Biochemist: Which surface does this 90-residue minibinder cover on its target, a DUF4911 domain-containing protein from Thermoplasmata?

The target is: MLQLDVHIWVWFHEKMILMKAILDFNKGILKVYEDDRLLLIRTGLTKKQLKQIENRIRELGGKRLETYSDPFVFL

The starting binder is: MKKSIEEIADEIMKRYEGRIKSAAMIALFYFFLEILIIFVQSAEEEGGGLEEQYREFYEQVVKVLRERYDPKYAEIFKEIYKEVLKILSQ

Modelled complex:
Amino acid sequence: MLQLDVHIWVWFHEKMILMKAILDFNKGILKVYEDDRLLLIRTGLTKKQLKQIENRIRELGGKRLETYSDPFVFL
Amino acid sequence: MKKSIEEIADEIMKRYEGRIKSAAMIALFYFFLEILIIFVQSAEEEGGGLEEQYREFYEQVVKVLRERYDPKYAEIFKEIYKEVLKILSQ
Repeated sequence: MLQLDVHIWVWFHEKMILMKAILDFNKGILKVYEDDRLLLIRTGLTKKQLKQIENRIRELGGKRLETYSDPFVFL
Repeated sequence: MKKSIEEIADEIMKRYEGRIKSAAMIALFYFFLEILIIFVQSAEEEGGGLEEQYREFYEQVVKVLRERYDPKYAEIFKEIYKEVLKILSQ
């Protein structure tokens, strides 16, 4: 059983600016942040669309977060 | 026969990457462009009628580029939008 169908992806934009995408597969929502500031929200997305978006983020070099801890604190 | 999202994005970006200058900004343009392509393709696959979904996304991206980055990037994305529609909506 999937506990959460919410996937959180991060990557760095120029000069250590952290980009974050939150994909909610159950609600059909995409949220994109820059340094924790919301850039945009899309609703009404299908699971197919969200999977495609997720694949493109991975190809950009994005990393999916699997825990609550912040993997970027060490630097 | 059917071009991938990446192939379409590459074809378009070749025309504009010289005007963008920054590798980080080029990567951000690919992110927005590929999402735009996904939305337009979805609308075309469902027989049209979903223009509002990708138009609203386009308008949000233009606003983000203009307000958070550089107005010149917003103008480039407007040109990109027209190219995407030309390739995919016909």

Structural biologist: Mainly through its second and third helices, it covers several strands and a neighbouring helix. Target residues W11, V32, L40 and I53 offer a hydrophobic patch, bordered by R42, K48, Q49 and R56. All structures and changes in binding discussed here are computed, not measured.

Biochemist: What does E6K do in the binder's first helix?

Structural biologist: The modelled interaction gets stronger, and this mutant becomes the baseline. Glutamate forms a salt bridge with target R56, whereas lysine hardly reaches it, so the contacts don't explain the gain.

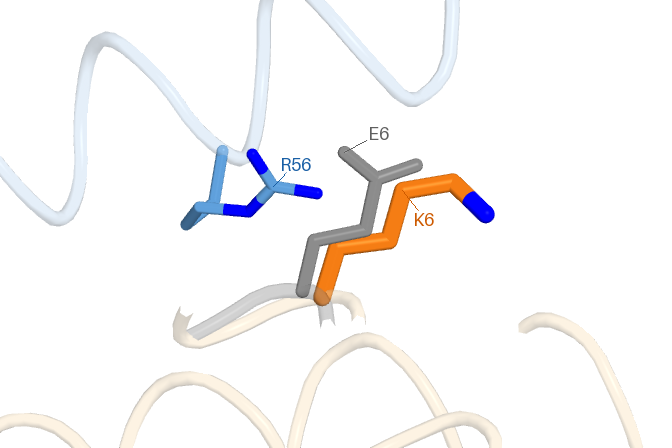
E6K beside target R56, with the old side chain gray, the new one orange and target residues blue. In every panel, a dashed line is a polar contact in that particular model; the text follows the consensus of the predictions, so the two can differ.

Biochemist: And A23P, in the second helix?

Structural biologist: Predicted binding is essentially unchanged, so the baseline stays. Neither residue keeps a steady contact with the target, though binder Q53 gains a hydrogen bond to the backbone of target G44.

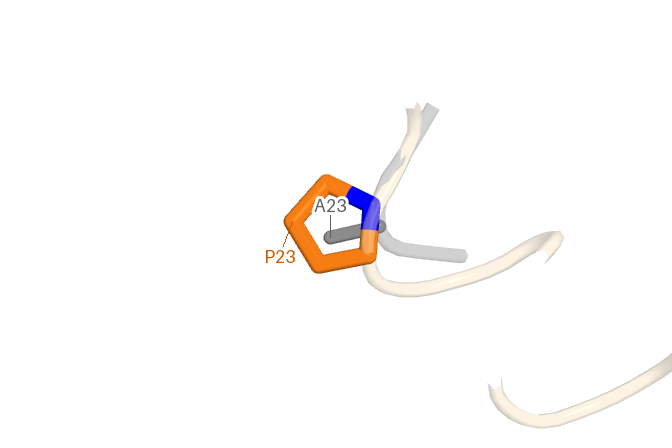
A23P, with no target residue close enough to draw.

Biochemist: What about A24S next door?

Structural biologist: It weakens the modelled interaction. Serine keeps alanine's backbone hydrogen bond and packing with target H13 but loses contact with target E14. A hydroxyl may suit this spot less than a plain methyl.

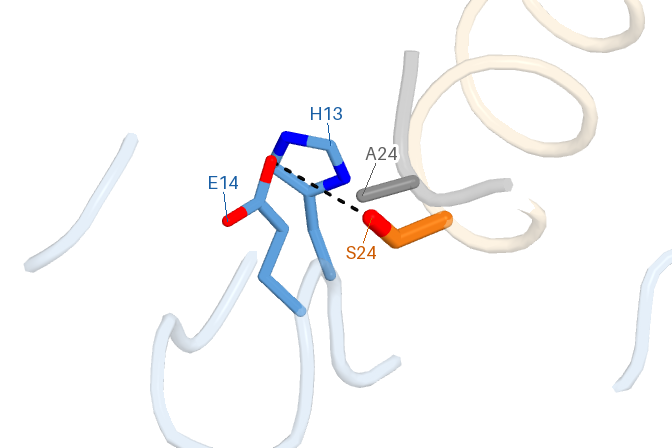
A24S with target H13 and E14.

Biochemist: How does F39W/Q53N fare?

Structural biologist: The modelled interaction is much weaker, with no reliable placement of the binder. In the baseline, F39 lies against target L45, Q49 and I53, and binder Q53 hydrogen-bonds to that Q49. A larger ring may crowd the site, or a shorter amide fall short.

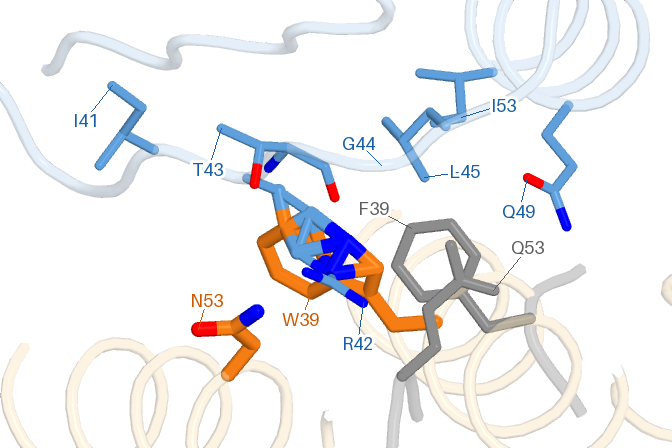
F39W/Q53N with target residues including L45, Q49 and I53.

Biochemist: And F31S/I38V, both in the second helix?

Structural biologist: Predicted binding weakens sharply, leaving the pose uncertain. Binder F31 normally meets target W11, V32, I57 and L60, while binder I38 meets target Q49, Q52 and I53. Both replacements remove hydrophobic surface, a likely cost, but their effects can't be separated.

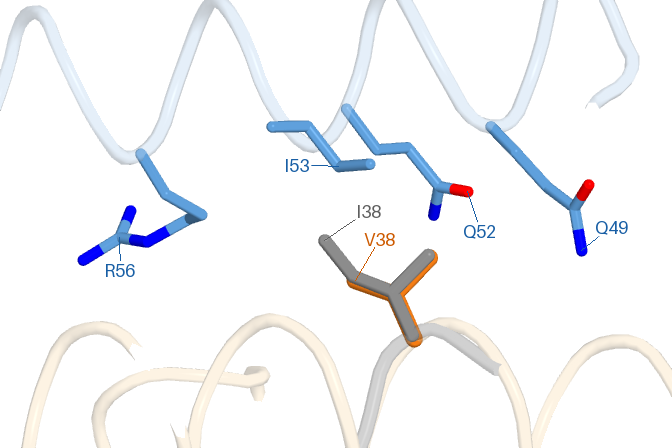
I38V laid onto the earlier design's pose, with target Q49, Q52, I53 and R56.

Biochemist: What happens with A24S/I35Y/R68F?

Structural biologist: A much weaker modelled interaction results, without a dependable pose. A24S is already unfavourable alone. Tyrosine may also be too bulky where binder I35 meets target I53, and phenylalanine cannot reproduce binder R68's hydrogen bond to the backbone of target L38.

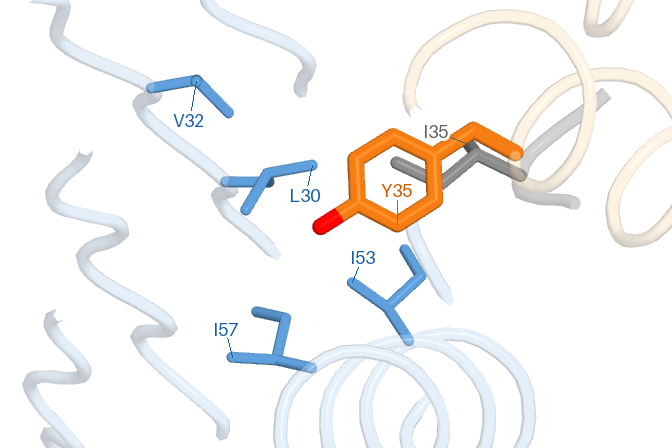
I35Y with target L30, V32, I53 and I57.

Biochemist: What about E45A/E56D?

Structural biologist: The modelled interaction gets weaker. Alanine removes binder E45's salt bridge to target K48, and the shorter aspartate scarcely reaches target R42, binder E56's partner. Either lost charge pair could be responsible.

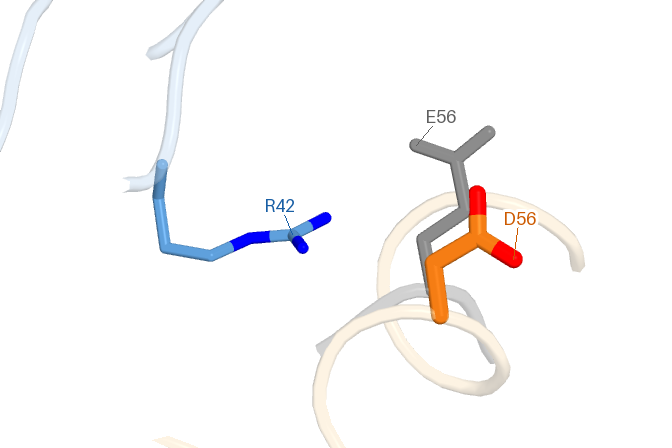
E56D with target R42.

Biochemist: And F32I/Q60N/Y69H?

Structural biologist: Predicted binding is far weaker, and the new contacts can't be trusted. In the baseline, F32 grazes target L40, Q60 hydrogen-bonds to target R42 and the I41 backbone, and Y69 to target E34. Shorter side chains may not span those gaps.

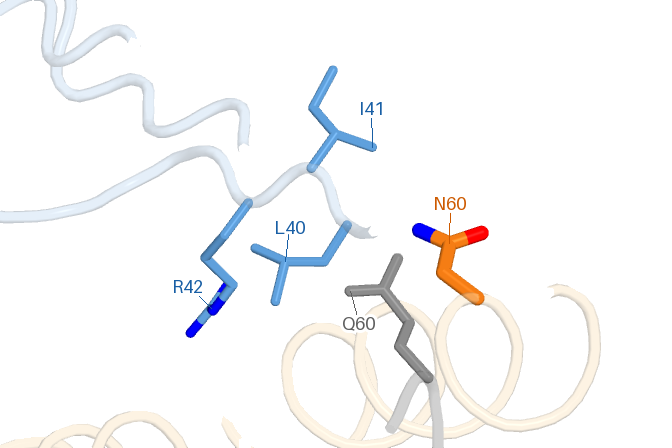
Q60N with target L40, I41 and R42.

Biochemist: What does K6Q/S42Q do?

Structural biologist: It greatly weakens the modelled interaction, and no convincing pose emerges. Binder K6 only brushes target R56, but binder S42 sits against target Q49 and hydrogen-bonds to it. Glutamine may be too long there, although neither replacement is isolated.

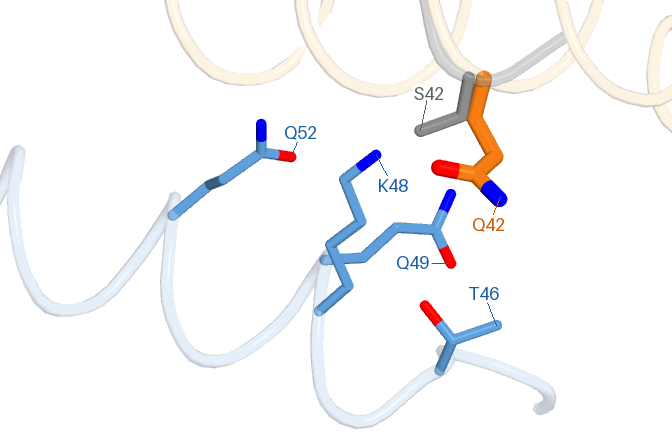
S42Q with target T46, K48, Q49 and Q52.

Biochemist: How about I35L/V64I?

Structural biologist: The modelled interaction strengthens, and both replacements join the baseline. Binder positions 35 and 64 still touch target I53 and L39 respectively, perhaps with a better hydrophobic fit. Elsewhere, binder A23, A27 and F32 gain contact with target E14, H13 and L39 respectively, while binder A24 loses its hold on H13 and E14.

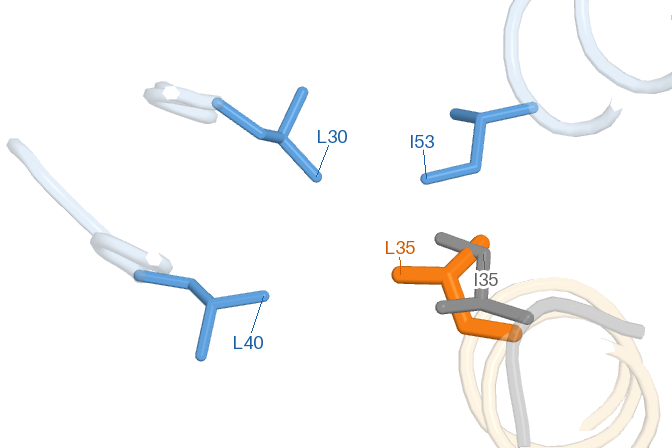
I35L with target L30, L40 and I53.

Biochemist: And E34G/S42T/L50Y?

Structural biologist: Predicted binding holds about level, so the baseline stays. Glycine gives up the salt bridge to target R56, threonine preserves serine's hydrogen bond to target Q49, and position 50 skims target T46 instead of Q49. Binder F31 gains contact with target I57 and L60, possibly compensating.

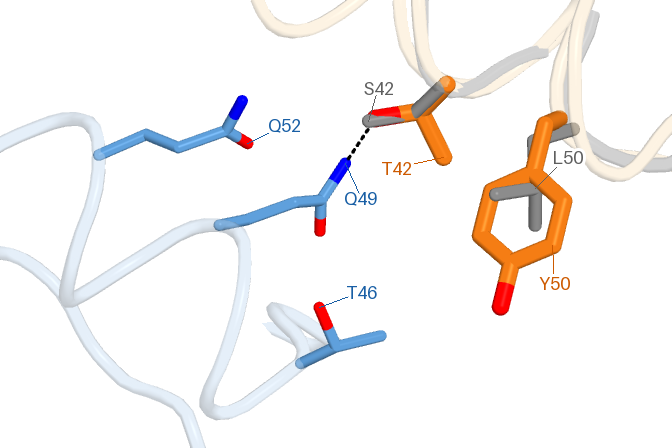
S42T/L50Y with target T46, Q49 and Q52.

Biochemist: What comes of A27S?

Structural biologist: The modelled interaction weakens. Alanine rests against target H13, whereas serine hardly meets it, and binder L28 loses its H13 contact too. That ring seems to favour a nonpolar neighbour here.

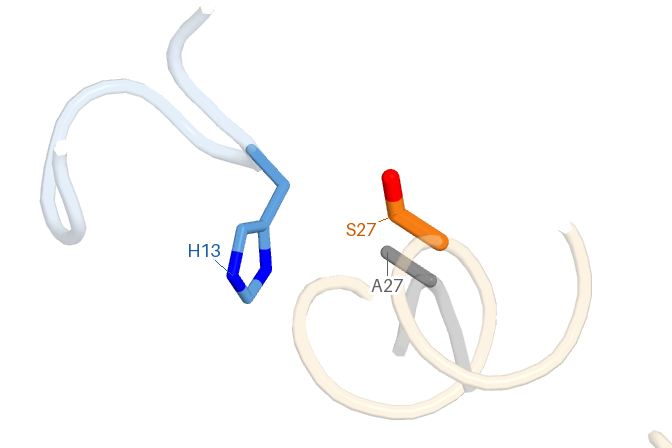
A27S with target H13.

Biochemist: What about M1S/E17K/Y30N?

Structural biologist: Predicted binding gets stronger, making this mutant the baseline. None of these binder positions steadily touches the target before or after, so the contacts offer no explanation.

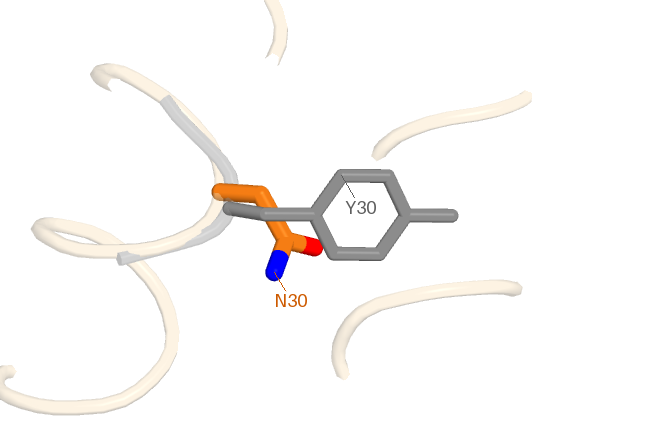
Y30N, with no target residue near enough to show.

Biochemist: And the binder's E34K?

Structural biologist: The modelled interaction becomes much weaker. Lysine still lies against target R56 but forms its salt bridge with target E59 instead. Since the mutant containing glycine here tolerates losing the R56 bridge, placing a positive charge against that arginine is the likelier problem.

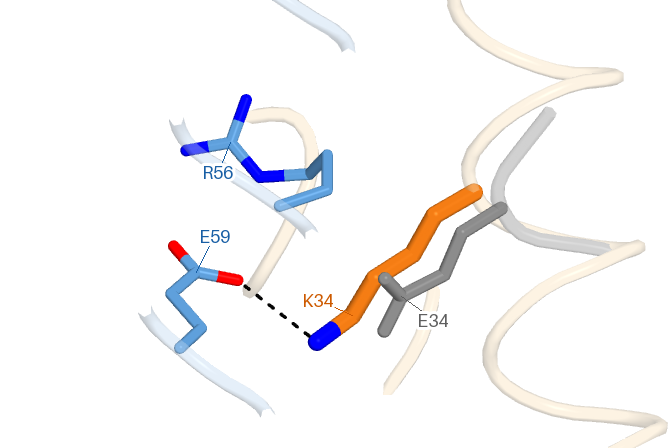
E34K with target R56 and E59.

Biochemist: How does A24G/R68H fare?

Structural biologist: Predicted binding is far weaker. Glycine gains a backbone hydrogen bond to target H13, while histidine bonds to target R37 in place of arginine's contacts with target L38 and L39. Binder F32 also leaves target L39 and L40. Lost packing, or glycine loosening the helix, may outweigh the new bonds.

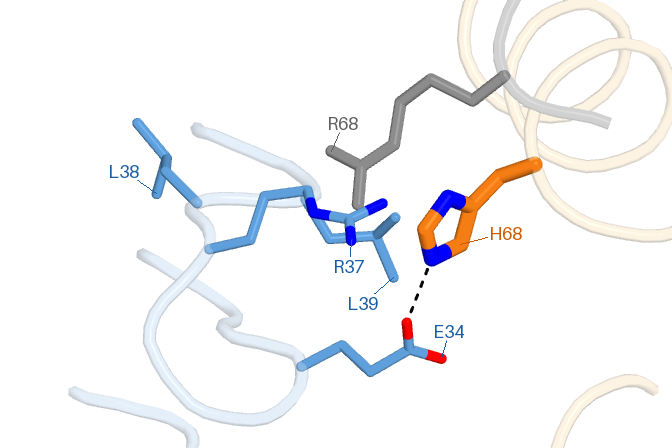
R68H with target E34, R37, L38 and L39.

Biochemist: And I38Y/Q53W/F57D?

Structural biologist: The modelled interaction weakens greatly, with the binder's placement unresolved. Tyrosine may crowd the target helix where I38 fits, and tryptophan probably disrupts binder Q53's hydrogen bonds to target G44 and Q49. Aspartate removes the ring lying against target R42.

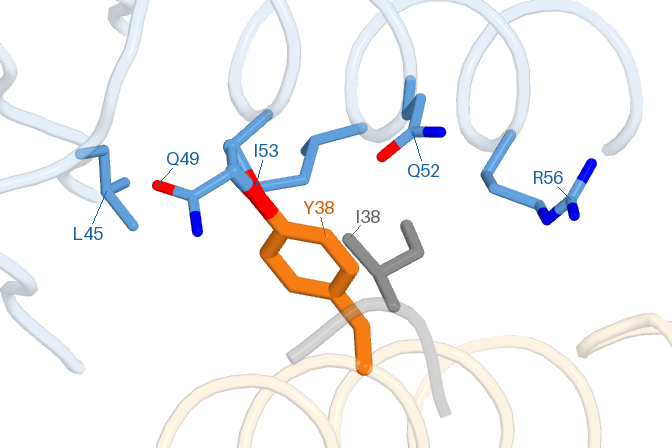
I38Y with target L45, Q49, Q52, I53 and R56.

Biochemist: Which design comes out best overall?

Structural biologist: The one carrying M1S/E6K/E17K/Y30N/I35L/V64I. Its modelled interaction is much stronger than the starting design's, and its interface is confidently predicted.

Its sequence is: SKKSIKEIADEIMKRYKGRIKSAAMIALFNFFLELLIIFVQSAEEEGGGLEEQYREFYEQVVKILRERYDPKYAEIFKEIYKEVLKILSQ

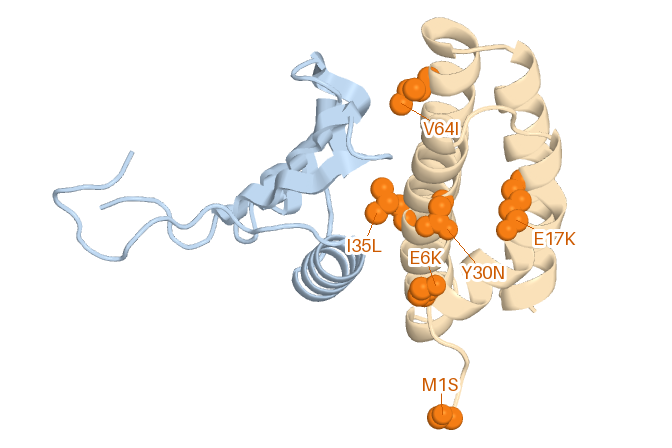
The final complex, with the target pale blue, the binder pale orange and side chains that differ from the start as orange spheres.

Biochemist: So what does this target want from a binder?

Structural biologist: The predictions favour a hydrophobic centre: binder F31 against target W11 and V32, binder L35, I38 and F39 around target I53, and binder F32 and I64 on target L39. Near target H13, alanine does better than serine at binder positions 24 and 27.

Around that centre, they favour polar side chains with suitable reach: a small hydroxyl at binder position 42 for target Q49, glutamines at 53 and 60 and arginine at 68 for the target backbone, and glutamates at 45 and 56 near target K48 and R42.

They disfavour lysine at binder position 34, beside target R56. Shrinking the central hydrophobic residues or introducing bigger rings at 35, 38 or 39 also looks risky, though that evidence, like that for the polar rim, comes from combined replacements.